# Fitting a nanobody to IscX, mutation by mutation

The surface this nanobody covers on IscX, a bacterial Fe-S assembly protein, is a patchwork of helices and loops. It mixes hydrophobic and polar side chains and includes a stretch rich in aspartate. Every structure and binding effect here is a model's prediction, untested by any assay.

The target: MTRPIPHPASRFSWDNETAIVRALEAAYPRVSRFNLTPEKLEEMIRSLPGFMNGSGPPDDDIFNRLIIQWIDLDEDDDDGRWDAGA

The starting nanobody: QVQLQESGGGLVQTGGSLRLSCKASGRTSNIYKTAWSRQAPGKQREFVASITAYGGRTYYSGSVKGRFTVSRDNAKETVYLQMNDLKPEDSAVYYCAARVVVLRGGPYSSVEYWGRGTQVTVSS

Predicted structure:
């Protein structure tokens, strides 16, 4: 059984950043995490299975916090290029 | 903007230890990765170690793995490089660098900030 039909007890909202990031990684594992806008990120989050669309984001900084957490999961980062853009 | 200041460099004998600090100031909440690099006179700058901001995943060059440890103290906005079993070939200027997510008015992108460096000299 992969994922049950969404149910209120298994749902999440803006107050659970860990659940949002896990759901983003599950839904979009290979999407480039740069070149997204905050507006596009919000659309992607509101489309996640289990996300409760009852309210708006709690503050303007939430998208910065979410994108950093999601970038941290990206295993394709190249540490050998730290001085390439200097 | 982010500013980085390295400290903790100095003169130490072969086999000794030093701990470098990289203190970040400014808009530090947007930092997603911090790294240490080093440059000896007449040589290219080389990667030493890095750490991610959220998960704390670490990476090391082969030349320092097992001897150096990178760590992060978020309350102090500081990344450390613990250097043990130092050798003369570790002598270099050590630089801290940070990659920062940029959100200003457009899609997410990143920029890279560098500190001024701190000298480490290992005598035989």
């Amino acid at each position: 059984m992969t994922r049950p039909i969404p149910h209120p007890a298994s749902r999440f909202s803006w107050d659970n950043e860990t659940a949002i990031v896990r759901a983003l990684e599950a839904a979009y594992p290979r999407v480039s995490r740069f070149n997204l806008t905050p507006e596009k990120l919000e659309e992607m989050i509101r489309s996640l299975p289990g996300f409760m669309n009852g309210s708006g984001p709690p503050d303007d900084d939430i998208f910065n916090r979410l994108i950093i957490q999601w970038i941290d999961l990206d295993e394709d980062d190249d540490d050998g290029r730290w001085d390439a853009g200097a | 903007q982010v500013q980085l200041q390295e400290s903790g460099g100095g003169l130490v004998q072969t086999g000794g230890s030093l701990r470098l600090s990289c203190k970040a100031s400014g808009r530090t909440s947007n930092i997603y990765k911090t790294a240490w690099s080093r440059q000896a006179p007449g040589k290219q700058r080389e990667f030493v170690a890095s750490i991610t901001a959220y998960g704390g995943r670490t990476y090391y060059s082969g030349s320092v793995k097992g001897r150096f440890t990178v760590s992060r103290d978020n309350a102090k906005e500081t990344v450390y490089l613990q250097m043990n079993d130092l050798k003369p070939e570790d002598s270099a200027v050590y630089y801290c660098a940070a990659r920062v997510v940029v959100l200003r008015g457009g899609p997410y992108s990143s920029v890279e900030y560098w500190g001024r460096g701190t000298q480490v000299t290992v005598s035989s």

Numbering is sequential along each chain, without an antibody scheme. A script picks the mutations, all in the nanobody, and each candidate is compared with the parent, the best design so far.

## Lys33Glu

Problem: What does reversing a charge in CDR1 do?

Solution: The calculation disfavors it. Lys33 forms salt bridges with the target's Asp77 and Asp79. Glutamate still packs on IscX's Trp82 but puts a negative charge near Asp77, probably turning attraction into repulsion.

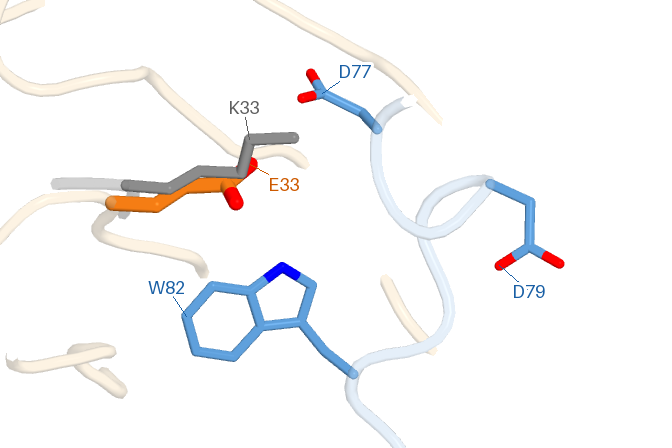
Lys33Glu near Asp77, Asp79 and Trp82, with the old side chain gray, the new one orange and target residues blue. Each close-up shows one of several predicted models, with close polar atoms joined by dashes; only those that persist from model to model count as bonds in the text.

## Tyr54Arg

Problem: How does arginine compare with tyrosine at this CDR2 position?

Solution: The modelled interface holds steady. Tyr54 hydrogen-bonds to the target's Gln69 and packs on Gln69 and Asp72. Arginine instead packs on Ile68 and Asp72 and bonds to Asp72 through its backbone, apparently an even trade. The parent stays.

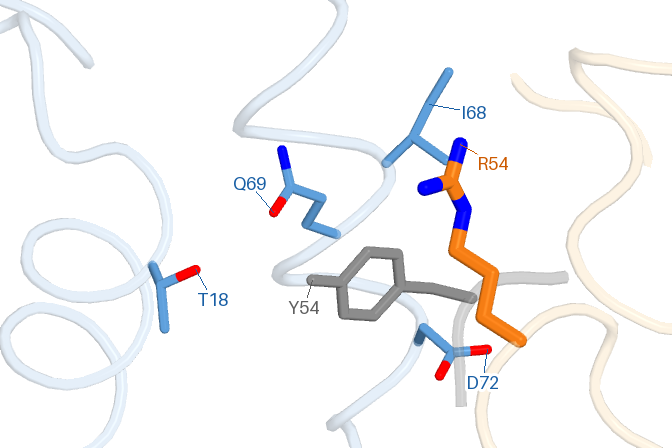
Tyr54Arg with the target's Ile68, Gln69 and Asp72.

## Ser29Asp

Problem: What happens when CDR1 gains an aspartate?

Solution: The calculation is indifferent. Either residue only grazes the target's Ile68, so the charge probably has little to act on. Ser29 remains.

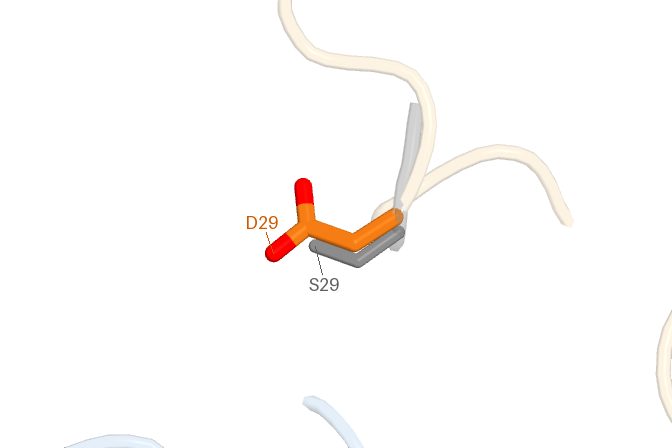
Ser29Asp, with no target residue close enough to draw.

## Tyr108Leu

Problem: How does leucine fare in place of this CDR3 tyrosine?

Solution: The modelled interface deteriorates. Tyr108 packs on the target's Leu36, Pro38 and Ile67 and makes backbone hydrogen bonds with Asn35 and Leu36. Leucine keeps only the Ile67 packing and the Leu36 bond, suggesting it is too small for this hydrophobic patch.

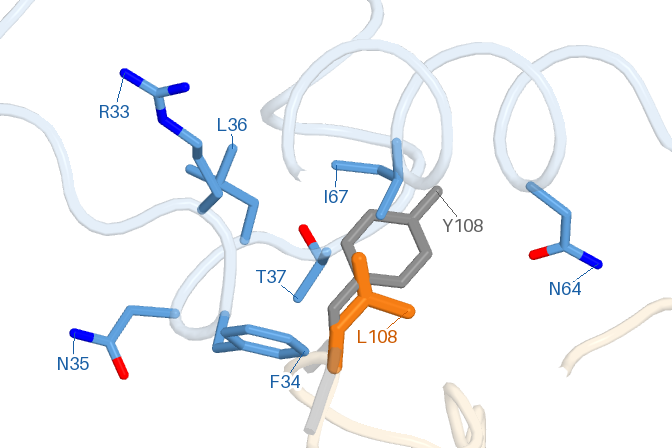
Tyr108Leu beside the target's Asn35, Leu36 and Ile67.

## Arg99Ser and Tyr108Arg

Problem: What follows when CDR3 loses one arginine and gains another?

Solution: The calculation strongly disfavors the pair and cannot place the nanobody reliably. In the parent, Arg99 forms a salt bridge with the target's Asp77, bonds to Arg81's backbone and packs on Trp82. Serine probably cannot reach that far, while Arg108 would bring charge to a hydrophobic patch. Either mutation could be responsible.

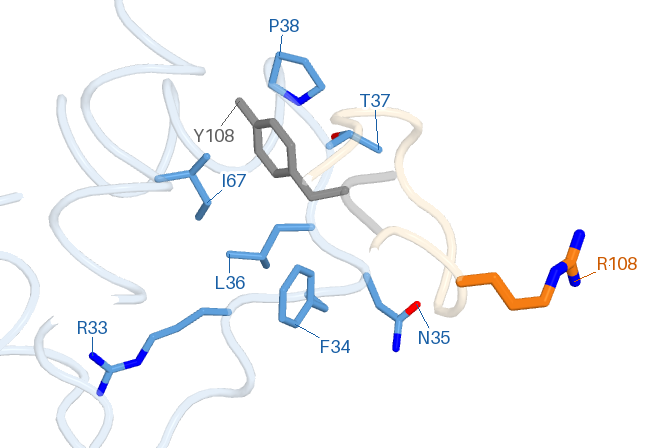
Tyr108Arg laid onto the parent's pose, near the target's Leu36, Pro38 and Ile67.

## Thr34Val and Thr52Ile

Problem: What if threonines in CDR1 and CDR2 turn hydrophobic?

Solution: The pair is disfavored by the calculation. Position 34 just brushes the target's Trp82 either way, while Ile52 replaces a hydrogen bond to Asp72 with packing. The nanobody's Tyr108 also loses its backbone bond with Asn35. Depriving Asp72 of a hydroxyl partner is a plausible cost, though neither mutation is tested alone.

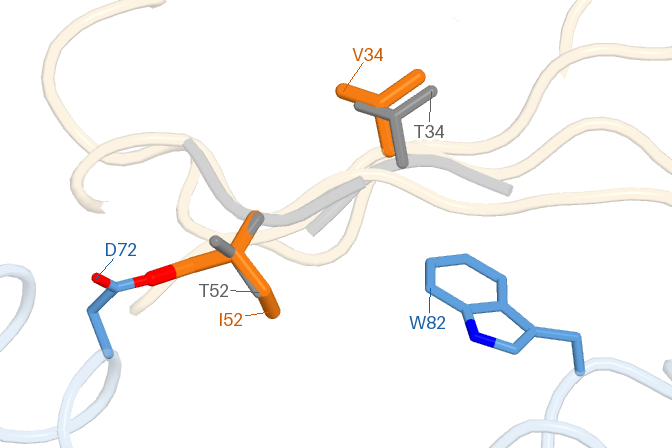
Thr34Val and Thr52Ile with the target's Trp82 and Asp72.

## Ala98Pro

Problem: How does proline behave near the base of CDR3?

Solution: The modelled interface worsens. Ala98's faint contact with the target's Trp82 disappears, and the nanobody's Ala97 and Trp114 stop packing on that ring. Proline may distort the backbone that positions them.

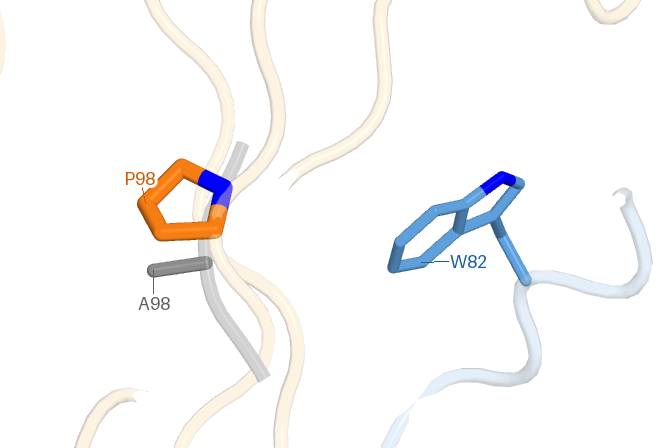
Ala98Pro near the target's Trp82.

## Arg99His

Problem: What does histidine do at position 99?

Solution: The calculation disfavors it. The salt bridge to the target's Asp77 and the bond to Arg81's backbone vanish, and Trp82 is only grazed. Shorter and usually neutral, histidine seems to lack arginine's reach and charge.

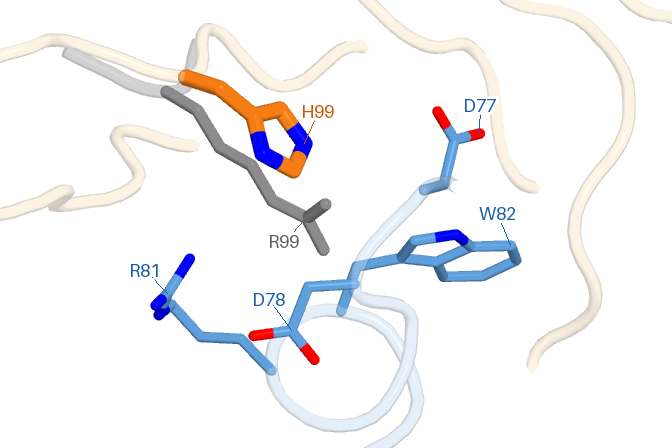
Arg99His with the target's Asp77, Arg81 and Trp82.

## Arg57Lys and Tyr108Trp

Problem: What comes of lysine in CDR2 together with tryptophan in CDR3?

Solution: The modelled interface improves, and this candidate becomes the parent. Trp108 gives up the backbone bond with the target's Asn35 but keeps tyrosine's other contacts, adds packing on Thr37, Leu41 and Phe63, and hydrogen-bonds to Asn64. Lys57 retains arginine's bond to the backbone of Asp72 and loses the one to Asp74. Fuller coverage by the larger ring is an appealing explanation, but the mutations are never separated.

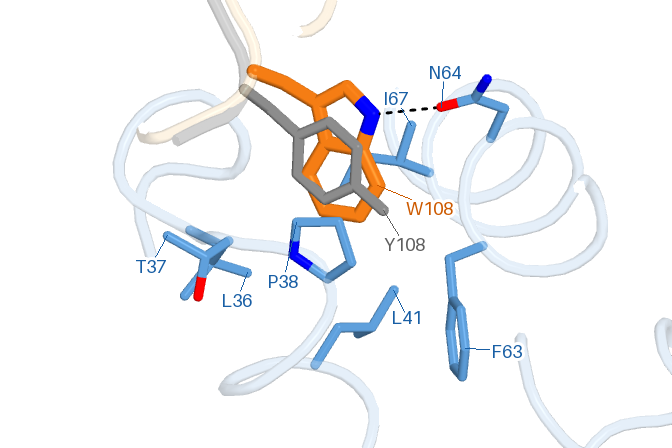
Tyr108Trp among the target's Leu36, Pro38, Leu41, Phe63, Asn64 and Ile67.

## Tyr32Leu

Problem: How does leucine compare with the CDR1 tyrosine?

Solution: It is disfavored by the calculation. Tyr32 now packs on the target's Phe34, Ile68 and Ile71. Leucine holds the isoleucines but loses Phe34, so spanning this patch may take a ring.

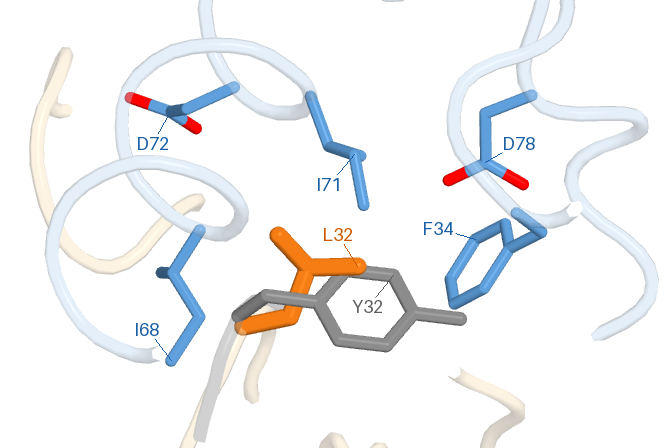
Tyr32Leu facing the target's Phe34, Ile68 and Ile71.

## Gly55Leu

Problem: What happens when this CDR2 glycine acquires a side chain?

Solution: The calculation favors it, and Leu55 joins the parent. The backbone hydrogen bond to the target's Asp72 survives, and leucine adds packing against the same residue. Even aspartate has carbon atoms to lean on, so the gain probably comes from covering more surface while preserving the bond.

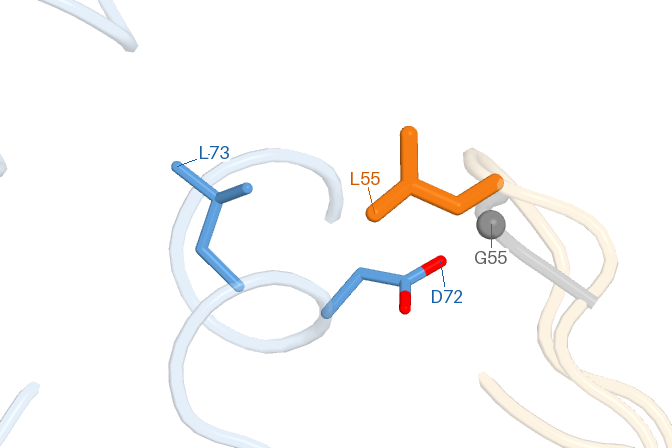
Gly55Leu beside the target's Asp72 and Leu73.

## Tyr54Leu and Ser110Asn

Problem: What is the effect of leucine in CDR2 with asparagine in CDR3?

Solution: The modelled interface deteriorates. Leu54 keeps tyrosine's contacts with the target's Gln69 and Asp72 and adds Ile68, while Asn110 packs on Phe34 as serine does. Nearby, the nanobody's Thr52 and Lys57 lose contacts with Asp72, but other CDR2 contacts form. This reshuffling does not clearly explain the result or single out either mutation.

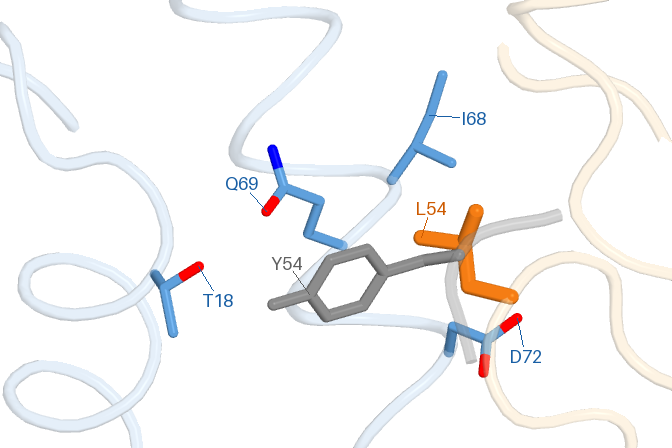
Tyr54Leu with the target's Ile68, Gln69 and Asp72.

## Asn30Asp

Problem: What does swapping this CDR1 amide for an acid do?

Solution: The calculation finds little difference. Asn30 skims the target's Asn64 and Ile68, whereas aspartate hydrogen-bonds to Asn64. That bond may merely replace one to water, and the parent keeps Asn30.

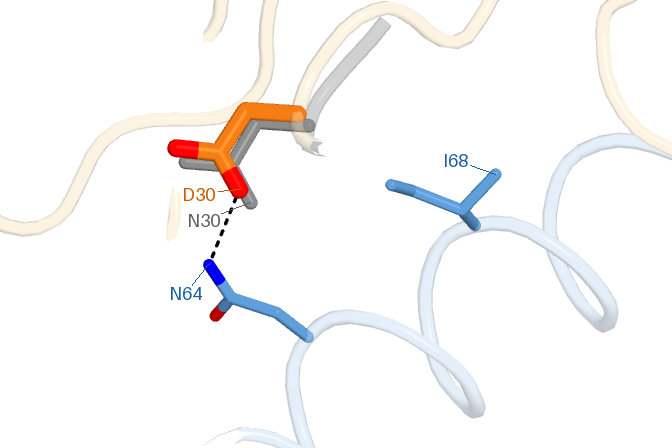
Asn30Asp near the target's Asn64 and Ile68.

## Tyr32Asn and Ala35Gln

Problem: How does CDR1 respond to these polar amides?

Solution: The modelled interface deteriorates sharply. Asn32 loses the target's Phe34 and only grazes Ile68, Ile71 and Glu75. Gln35 packs on Trp82 as alanine does, but the nanobody's Phe47 loses that contact. Lost hydrophobic cover and crowding at Trp82 could both contribute.

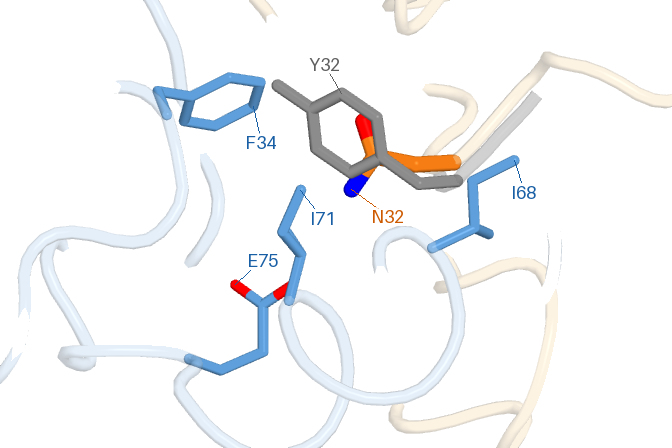
Tyr32Asn with the target's Phe34, Ile68, Ile71 and Glu75.

## Arg99His on the current parent

Problem: How does histidine at 99 fare in this background?

Solution: Again the calculation disfavors it. Here Arg99 pairs with the target's Asp78 and packs on Trp82, while histidine makes no lasting contact. The nanobody's Ala97 and Glu112 also stop packing on Trp82, suggesting that arginine helps organize this site.

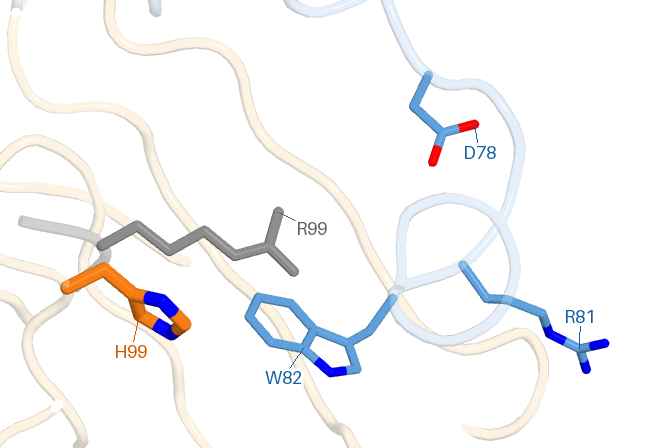
Arg99His with the target's Asp78, Arg81 and Trp82.

## Pro107Ala

Problem: What does replacing the CDR3 proline with alanine do?

Solution: The modelled interface improves, making this the new parent. Proline packs on the target's Asn35 and Leu36, alanine only on Asn35, but the nanobody's Trp108 gains a backbone hydrogen bond with Asn35. A small, less constrained neighbor may let the backbones align better.

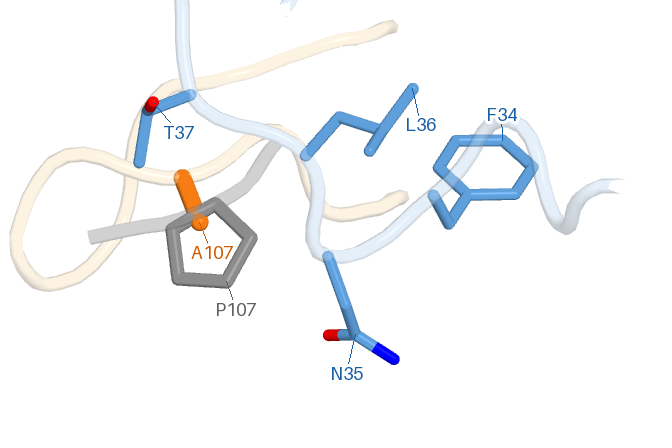
Pro107Ala beside the target's Asn35 and Leu36.

## Asn30Ser

Problem: How does serine compare at position 30?

Solution: The modelled interface is essentially unchanged. In this parent Asn30 hydrogen-bonds to the target's Asn64, and serine does likewise. Several small polar residues seem to serve, and asparagine stays.

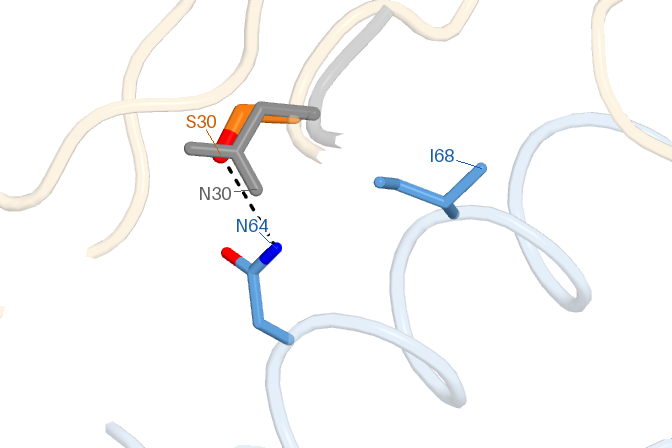
Asn30Ser near the target's Asn64 and Ile68.

## Ala107Ile

Problem: What does a branched side chain do at 107?

Solution: The calculation disfavors it. Packing shifts from the target's Asn35 to Leu36, and the nanobody's Trp114 loses contact with Trp82. Both proline and isoleucine touch Leu36 and trail alanine, hinting that bulk here compromises the fit.

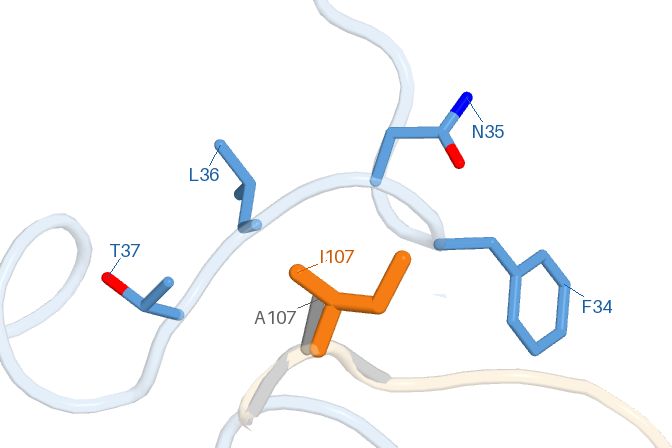
Ala107Ile beside the target's Asn35 and Leu36.

## Ser110Gly

Problem: What happens when position 110 loses its side chain?

Solution: The calculation shows no real preference. Serine's packing on the target's Phe34 fades to a light touch, suggesting that this contact contributes little. Ser110 is retained.

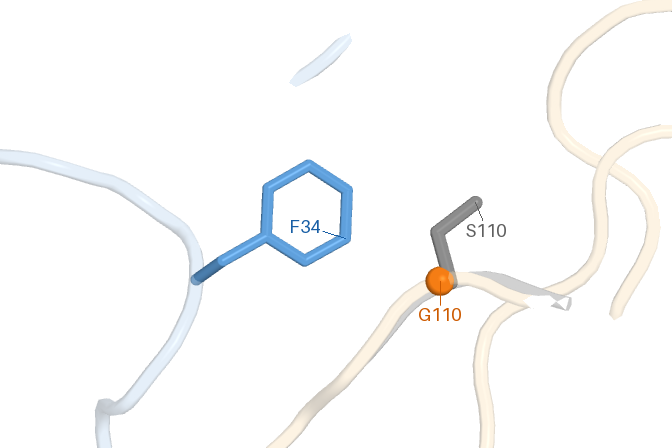
Ser110Gly near the target's Phe34.

## The resulting nanobody

The best design carries Gly55Leu, Arg57Lys, Pro107Ala and Tyr108Trp. The calculation strongly favors it over the start, and its predicted interface is confident.

Its sequence: QVQLQESGGGLVQTGGSLRLSCKASGRTSNIYKTAWSRQAPGKQREFVASITAYLGKTYYSGSVKGRFTVSRDNAKETVYLQMNDLKPEDSAVYYCAARVVVLRGGAWSSVEYWGRGTQVTVSS

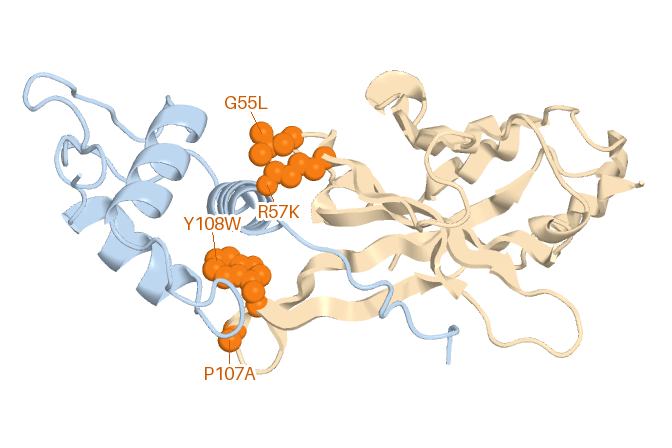
The final complex, with IscX pale blue, the nanobody pale orange and the mutated side chains as orange spheres.

## What IscX wants from a binder

The predictions favor aromatic cover on the target's hydrophobic patches. Nanobody position 108 suits a large ring against IscX's Leu36, Pro38, Leu41, Phe63 and Ile67, with a small neighbor at 107. Tyrosine at 32 spans the target's Phe34, Ile68 and Ile71.

Near IscX's acidic loop, they favor long, positive side chains: Lys33 and Arg99. These join the nanobody's Ala35, Phe47, Ala97, Glu112 and Trp114 around the target's Trp82. At IscX's Asp72, the preferred arrangement combines hydrogen bonds, including Thr52's, with packing from Leu55.

Nanobody positions 29, 30 and 110 tolerate the small substitutions tried singly. The predictions argue against an acid at 33, histidine at 99, proline at 98, bulk at 107, and shrinking the aromatic residues at 32 or 108.